# Mutating a nanobody against BolA

The nanobody covers a surface of BolA, a bacterial DNA-binding transcriptional regulator, made of a helical stretch, the loop after it and the edge of a strand. Nonpolar side chains lie in the middle of this patch, with charged ones around it.

Target sequence: MMNDVQAELEARLIAALSPTELSVMDESHLHAGHVGARGGARHFAVRIVSLKFNGLTRMAQHRLVYAAMADLMPHPIHALRIESIATLV

Starting nanobody: QLQLVESGGGLVQPGGSLRLSCEASGFTSDFYVMYWYRQAPGKQRELVAFILDDGSTKYADSVKGRFTISRDNAKNTVYLQMNSLRPEDTAIYYCAKLYLEGDVLSSYWGKGTPVTVSS

The predicted pose of the binder on its target:
């Protein structure tokens, strides 16, 4: 069940933001020596493309992301790198 | 210096009340999420409540109807009003806060304030 947190994060983002592209990468192994990695805390990088970001500032796009998964932080997820991309051309 | 300082913990009888405070300092103005967690001896840290930047709240089932999270943005302080306390509420209570710098959303923890509910 080591991937339960990643699957839950993906499900939350899909449900809230209906992304056209979503990539979630577990980066916890890159931070194993950090205090935040102790106790099973996880680090993720997210790339997410969604129409819901259109017309929003970068800060507002990031708010939509963390609002979808706020109960997964600060534990089990300690940190989240966010690349949010609007789909409007 | 980024700091979270909890206060208001102590010893209280079952059925009593406590109000915890957590003052955040050194963070820039933001709409970040603030949390209360607790950790009983020999157990994992568990979420108690959180408050989003739009003011909406969520609670663990075990505390619904008894605990209330609130926030005073002007004082950068989050509160936990704990009513009808039970022995199972005995724990160290931790404040936590999310902080977004650039593209990275990171979590920060306070040192905790102990709460003991005992007759």

Every structure and outcome here comes from prediction, not measurement. Numbering runs sequentially along each chain rather than by an antibody scheme.

At the start, the binder's CDR1 and CDR2 loops meet the helical stretch around target Y66 and A70, its framework touches target P74, and CDR3 runs along target H78 to I82. Each mutant is made from, and compared with, the baseline: the best design so far.

## 1. K58->N + L100->R + S107->F

This variant's engagement with the target likely fades sharply. No reliable pose emerges, so explanations rest on the old contacts. S107 hydrogen-bonds to target H78 beside P74, where phenylalanine may not fit, and arginine at 100 could be repelled by target R58.

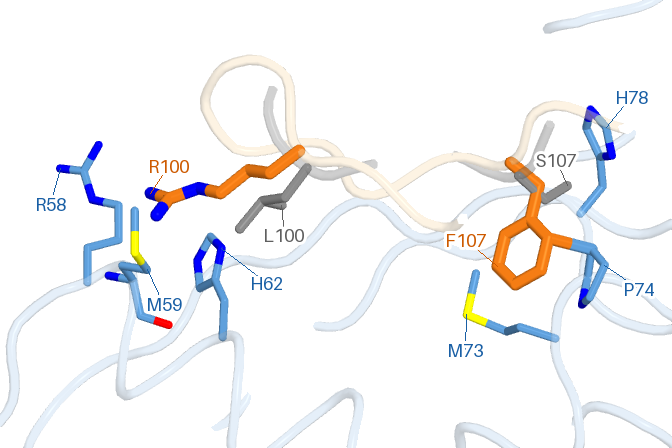
S107->F and L100->R near target R58, H62, P74 and H78, with old side chains gray, new ones orange and target residues blue. Dashes in these pictures mark polar contacts in a single prediction; some don't hold up in repeat predictions, and the text doesn't count them.

## 2. Y35->I + D53->M

In silico, Y35->I + D53->M should greatly lower affinity. The binder's placement becomes uncertain. Y35 hydrogen-bonds to the backbone of target A70 and M73, and D53 forms a salt bridge with target R63. Nonpolar replacements can do neither job.

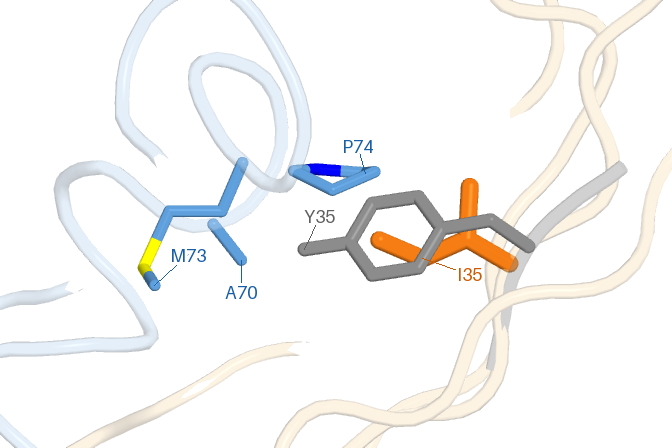
Y35->I beside target A70, M73 and P74.

## 3. Y32->N + V104->I + S107->P

Swap in these three and the binder is predicted to end up weaker. N32 gives up a marginal touch on target Y66, while I104 still meets target R81. P107 rests against target P74 and H78 but loses serine's hydrogen bonds. Proline has neither a backbone NH nor a hydroxyl, making it the likeliest cause.

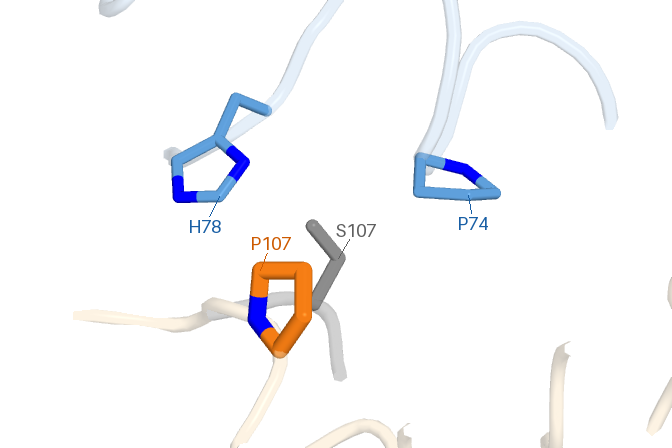
S107->P beside target P74 and H78.

## 4. V33->G + V104->E

It would seem that V33->G + V104->E leaves predicted affinity higher. G33 trades packing on target Y66 for a backbone hydrogen bond, and binder Y35 and L98 also gain contacts with Y66, although D53 loses its bond there. Removing valine may let that ring settle closer. Position 104 shifts from target R81 to A79. Either mutation could be responsible, and both enter the baseline.

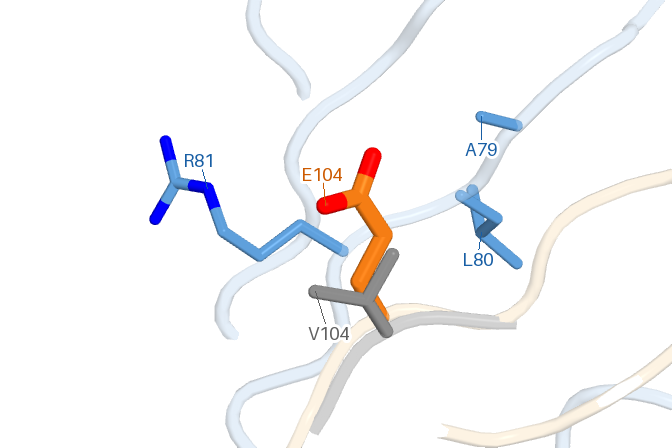
V104->E beside target A79, L80 and R81.

## 5. S29->D + L52->I + L100->Y

Predicted engagement remains about steady. Where leucine only grazes target H62, Y100 hydrogen-bonds to it and reaches target M59. I52 stays on target Y66, and D29 makes no lasting contact. The added contacts bring no clear benefit, and the baseline stands.

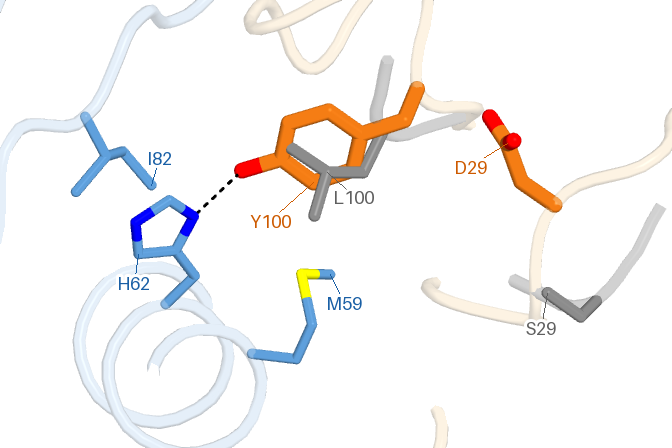
L100->Y and S29->D, with target M59, H62 and I82.

## 6. D53->E + A96->S + L105->R

In silico, this trio should cut affinity severely. The complex cannot be modelled with confidence. L105 lies against target Y66 and M73, so arginine probably forces a charge into a greasy site, though the other mutations may contribute.

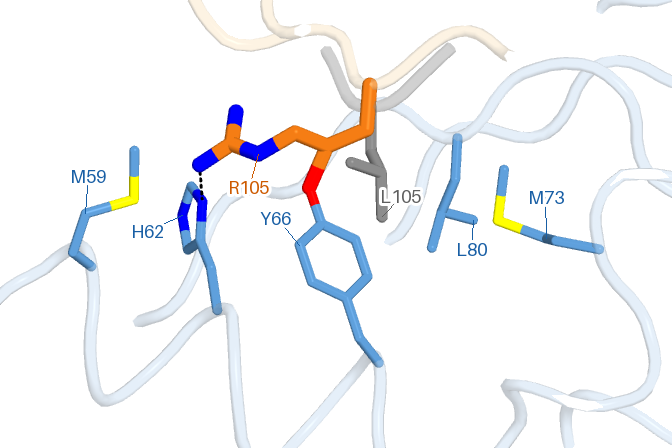
L105->R among target H62, Y66, M73 and L80.

## 7. A96->Y + S107->T

Swap in A96->Y + S107->T and expect a far weaker binder. No dependable pose is found. Both original residues are small and sit against target P74, which suggests little room for an added ring, or perhaps even a methyl branch.

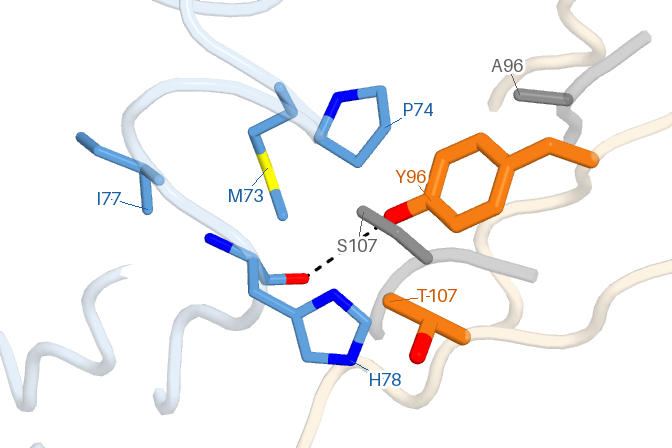
S107->T and A96->Y around target M73, P74 and H78.

## 8. L98->V + L105->W + S107->E

These mutations appear to leave modelled affinity much lower. The binding geometry is unresolved. Both leucines cover target Y66 and M73, and shrinking one while enlarging the other plausibly spoils the fit. Glutamate also brings bulk and charge to the serine site beside target P74.

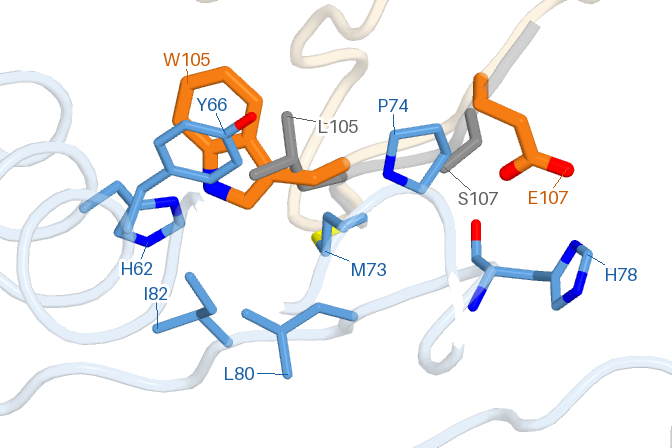
L105->W and S107->E near target Y66, M73, P74 and H78.

## 9. Y35->F + A96->G + D103->E

Engagement likely fades steeply in this variant, and the model offers no trustworthy pose. Each change looks conservative, yet F35 lacks the hydroxyl that bonds to the target backbone, G96 lacks the methyl against target P74, and E103 lengthens a residue paired with target I82.

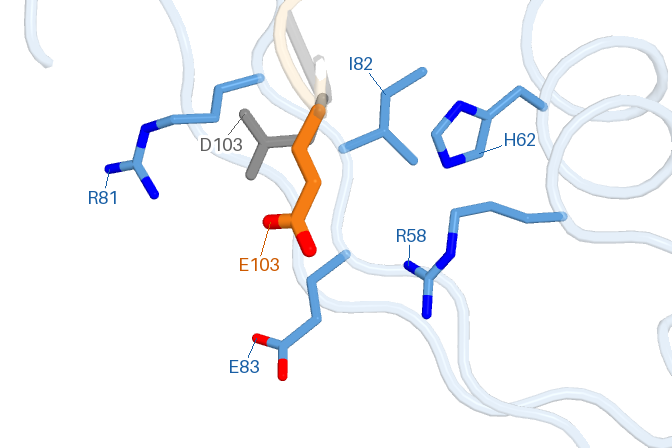
D103->E near target R58, R81 and I82.

## 10. Y32->L + Y35->V + K58->H

Computed affinity drops a long way, and the binder has no convincing placement. Valine cannot reproduce the hydrogen bonds of Y35, and mostly neutral histidine is a poor substitute in the salt bridge from binder K58 to target D71. The packing of Y32 against target R63 and Y66 may suffer too.

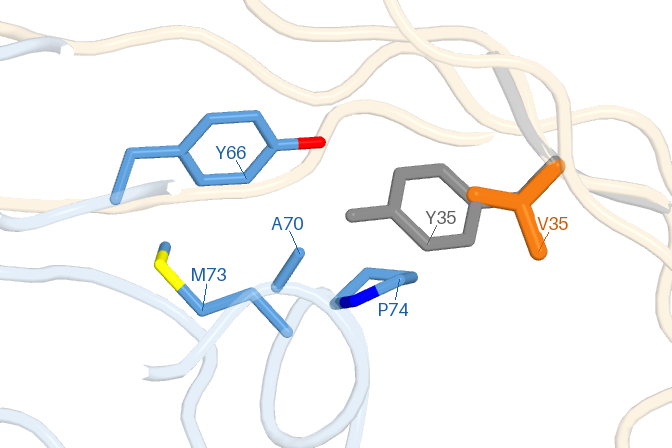
Y35->V, laid onto the baseline's pose, with target Y66, A70, M73 and P74.

## 11. D53->N + E104->D + L105->H

With these swapped in, the predicted binder is much weaker. N53 loses the salt bridge to target R63, and D104 moves to target R81. H105 keeps its backbone bond to target L80 but leaves Y66 and M73 for H62. Binder Y35 also loses its bonds to the target backbone, suggesting that new peripheral contacts cannot offset a disturbed centre.

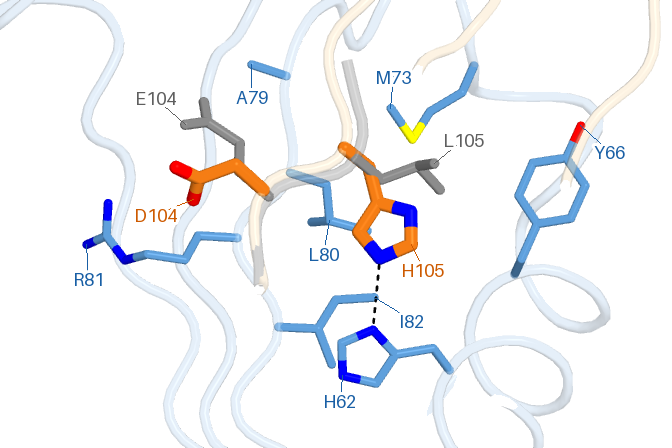
L105->H and E104->D with target H62, Y66, M73, L80 and R81.

## 12. L52->I + L100->Y + G102->N

It would seem that this combination leaves predicted affinity higher, and it becomes the baseline. Y100 lies against target M59 and H62, hydrogen-bonding to the latter, while I52 stays on target Y66. Binder D103 regains a salt bridge with target R58. Mutant 5 shares two of these mutations, so the difference lies in adding N102 or retaining S29. N102 has no stable contact but might shape the loop.

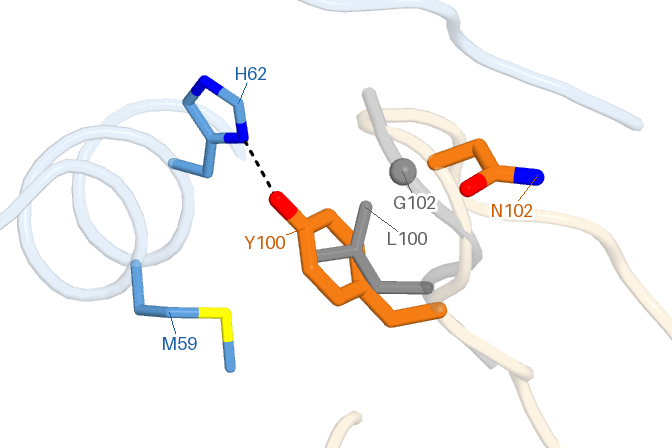
L100->Y and G102->N near target M59 and H62.

## 13. S29->D + M34->E + F50->L

This variant's modelled engagement intensifies, and all three mutations are carried forward. L50 keeps target D71 but releases A70, while neither D29 nor E34 holds a target contact. Binder D30 gains a backbone hydrogen bond to target R63, and F31 reaches target Y66. CDR1 may be resettling, since the mutated residues' own contacts do not explain the gain.

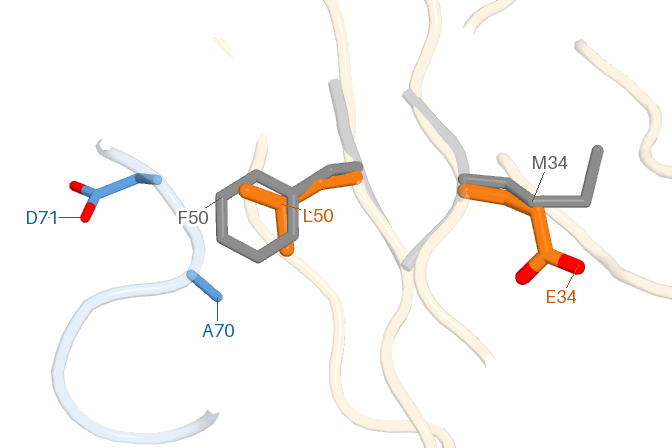
F50->L and M34->E, with target A70 and D71.

## 14. L98->K + S106->T + S107->F

In silico, these changes should lower affinity drastically. No pose is credible. Lysine puts a charge where L98 covers target Y66 and M73, and phenylalanine may again crowd target P74. S106 only skims the target, so its part is unclear.

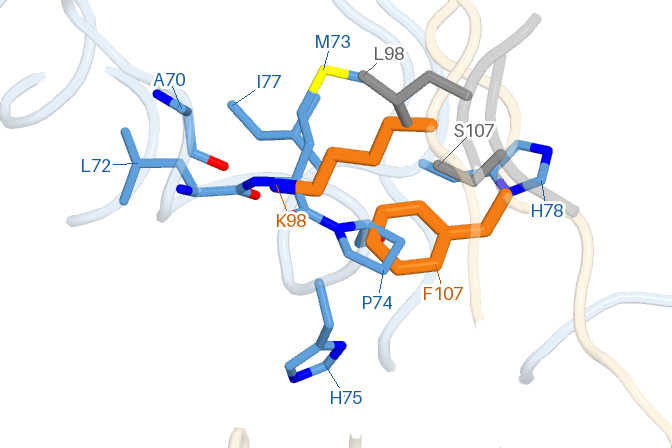
S107->F and L98->K, laid onto the baseline's pose, with target M73, P74 and H78.

## 15. L50->W + L105->V + S107->W

Swap in this set and the binder is expected to end up far weaker, with no settled placement. Valine may be too short to span target Y66 and M73, while the tryptophans may be too large beside target D71 and P74.

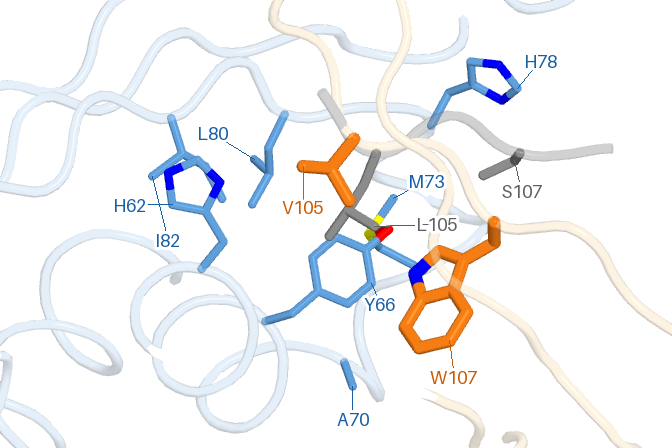
L105->V and S107->W near target Y66, M73, H78 and L80.

## 16. G33->V + Y100->L

These two reversions seem to leave predicted affinity lower. L100 loses tyrosine's hold on target M59 and H62. V33 touches target Y66 and A70, but binder F31 leaves target M59 and R63. The cost may be a looser grip on that end of the helix.

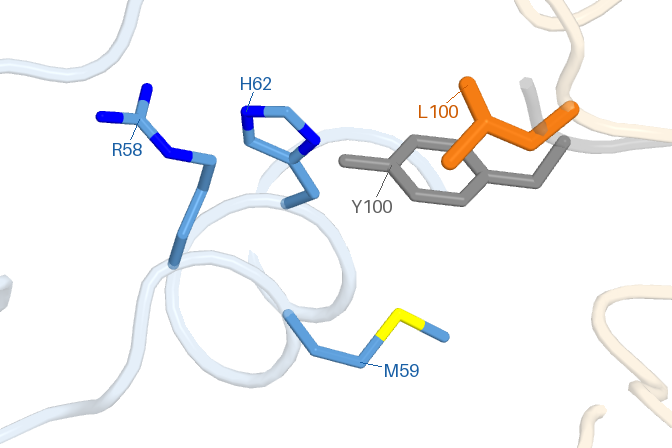
Y100->L near target R58, M59 and H62.

## 17. L50->F + S106->G

Predicted engagement fades markedly, and the contacts do not show why. F50 recovers target A70, and G106 brushes target H78 and A79 just as serine does. Since earlier baselines tolerate F50, glycine making CDR3 too flexible is a reasonable but untested guess.

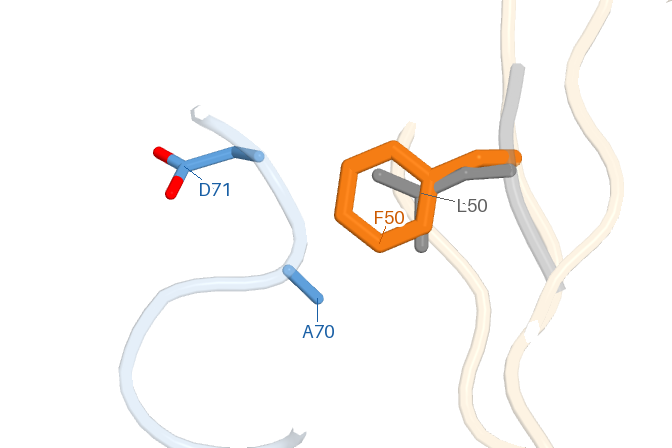
L50->F beside target A70 and D71.

## 18. Y35->F + D103->V

In silico, Y35->F + D103->V should lower affinity greatly. F35 retains only target P74, with all of tyrosine's hydrogen bonds gone. V103 preserves backbone pairing with target I82 but forfeits the salt bridge to target R58. Either polar loss could account for the drop.

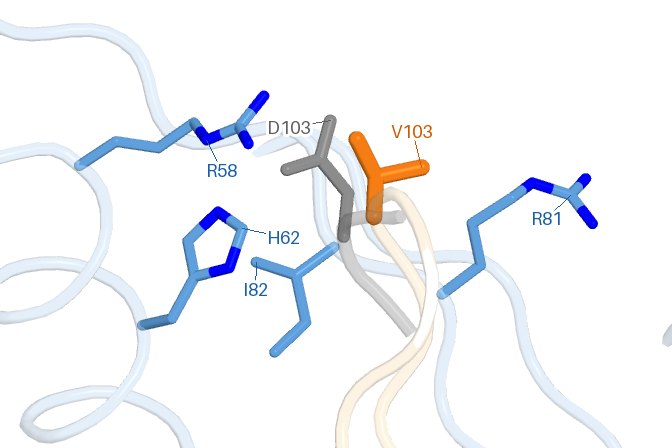
D103->V among target R58, H62, R81 and I82.

## 19. F31->L + Y100->L

Swap in two leucines and the modelled binder is far weaker. L31 keeps target M59 but loses R63 and Y66, and L100 scarcely reaches target H62. The fall exceeds that of mutant 16, which shares Y100->L, hinting that the ring of F31 matters.

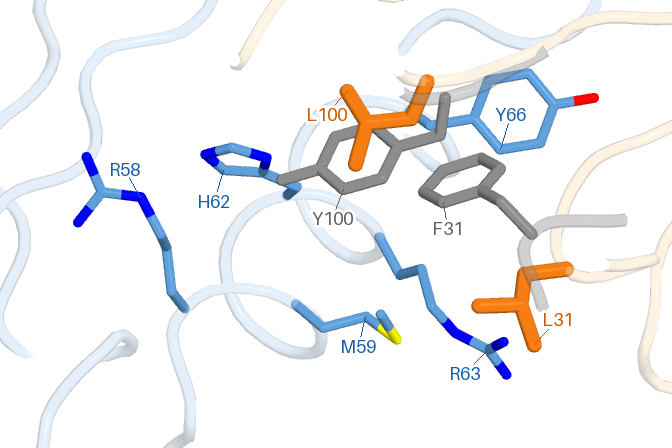
F31->L and Y100->L with target M59, H62, R63 and Y66.

## The resulting design

Mutant 13 is the best overall, with predicted binding far better than the start. It carries S29->D + V33->G + M34->E + F50->L + L52->I + L100->Y + G102->N + V104->E.

Final sequence: QLQLVESGGGLVQPGGSLRLSCEASGFTDDFYGEYWYRQAPGKQRELVALIIDDGSTKYADSVKGRFTISRDNAKNTVYLQMNSLRPEDTAIYYCAKLYYENDELSSYWGKGTPVTVSS

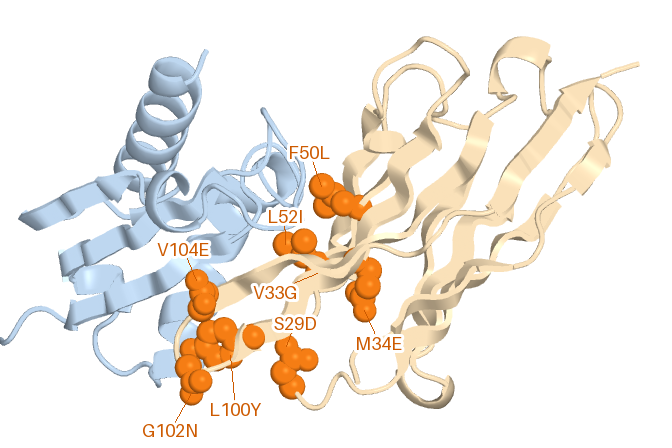
The whole final complex, with the target pale blue, the binder pale orange and side chains that differ from the start as orange spheres.

## What BolA wants from a binder

The predictions favor a closely fitted centre: binder leucines 98 and 105 over target Y66 and M73, tyrosine 35 bonding to the target backbone, and small A96 and S107 against target P74. They also favor CDR3 backbone pairing, from binder 103, 105 and 107 to target I82, L80 and H78.

Around this centre, they favor aromatic rings at binder 31 and 100 along the helix, glycine at 33, and complementary charges: binder D53, K58 and D103 opposite target R63, D71 and R58, respectively.

They disfavor charged or resized residues at 98 and 105, bulk at 96 and 107, proline at 107, and loss of the Y35 hydroxyl. Because every mutant combines mutations, these single-position preferences remain inferences.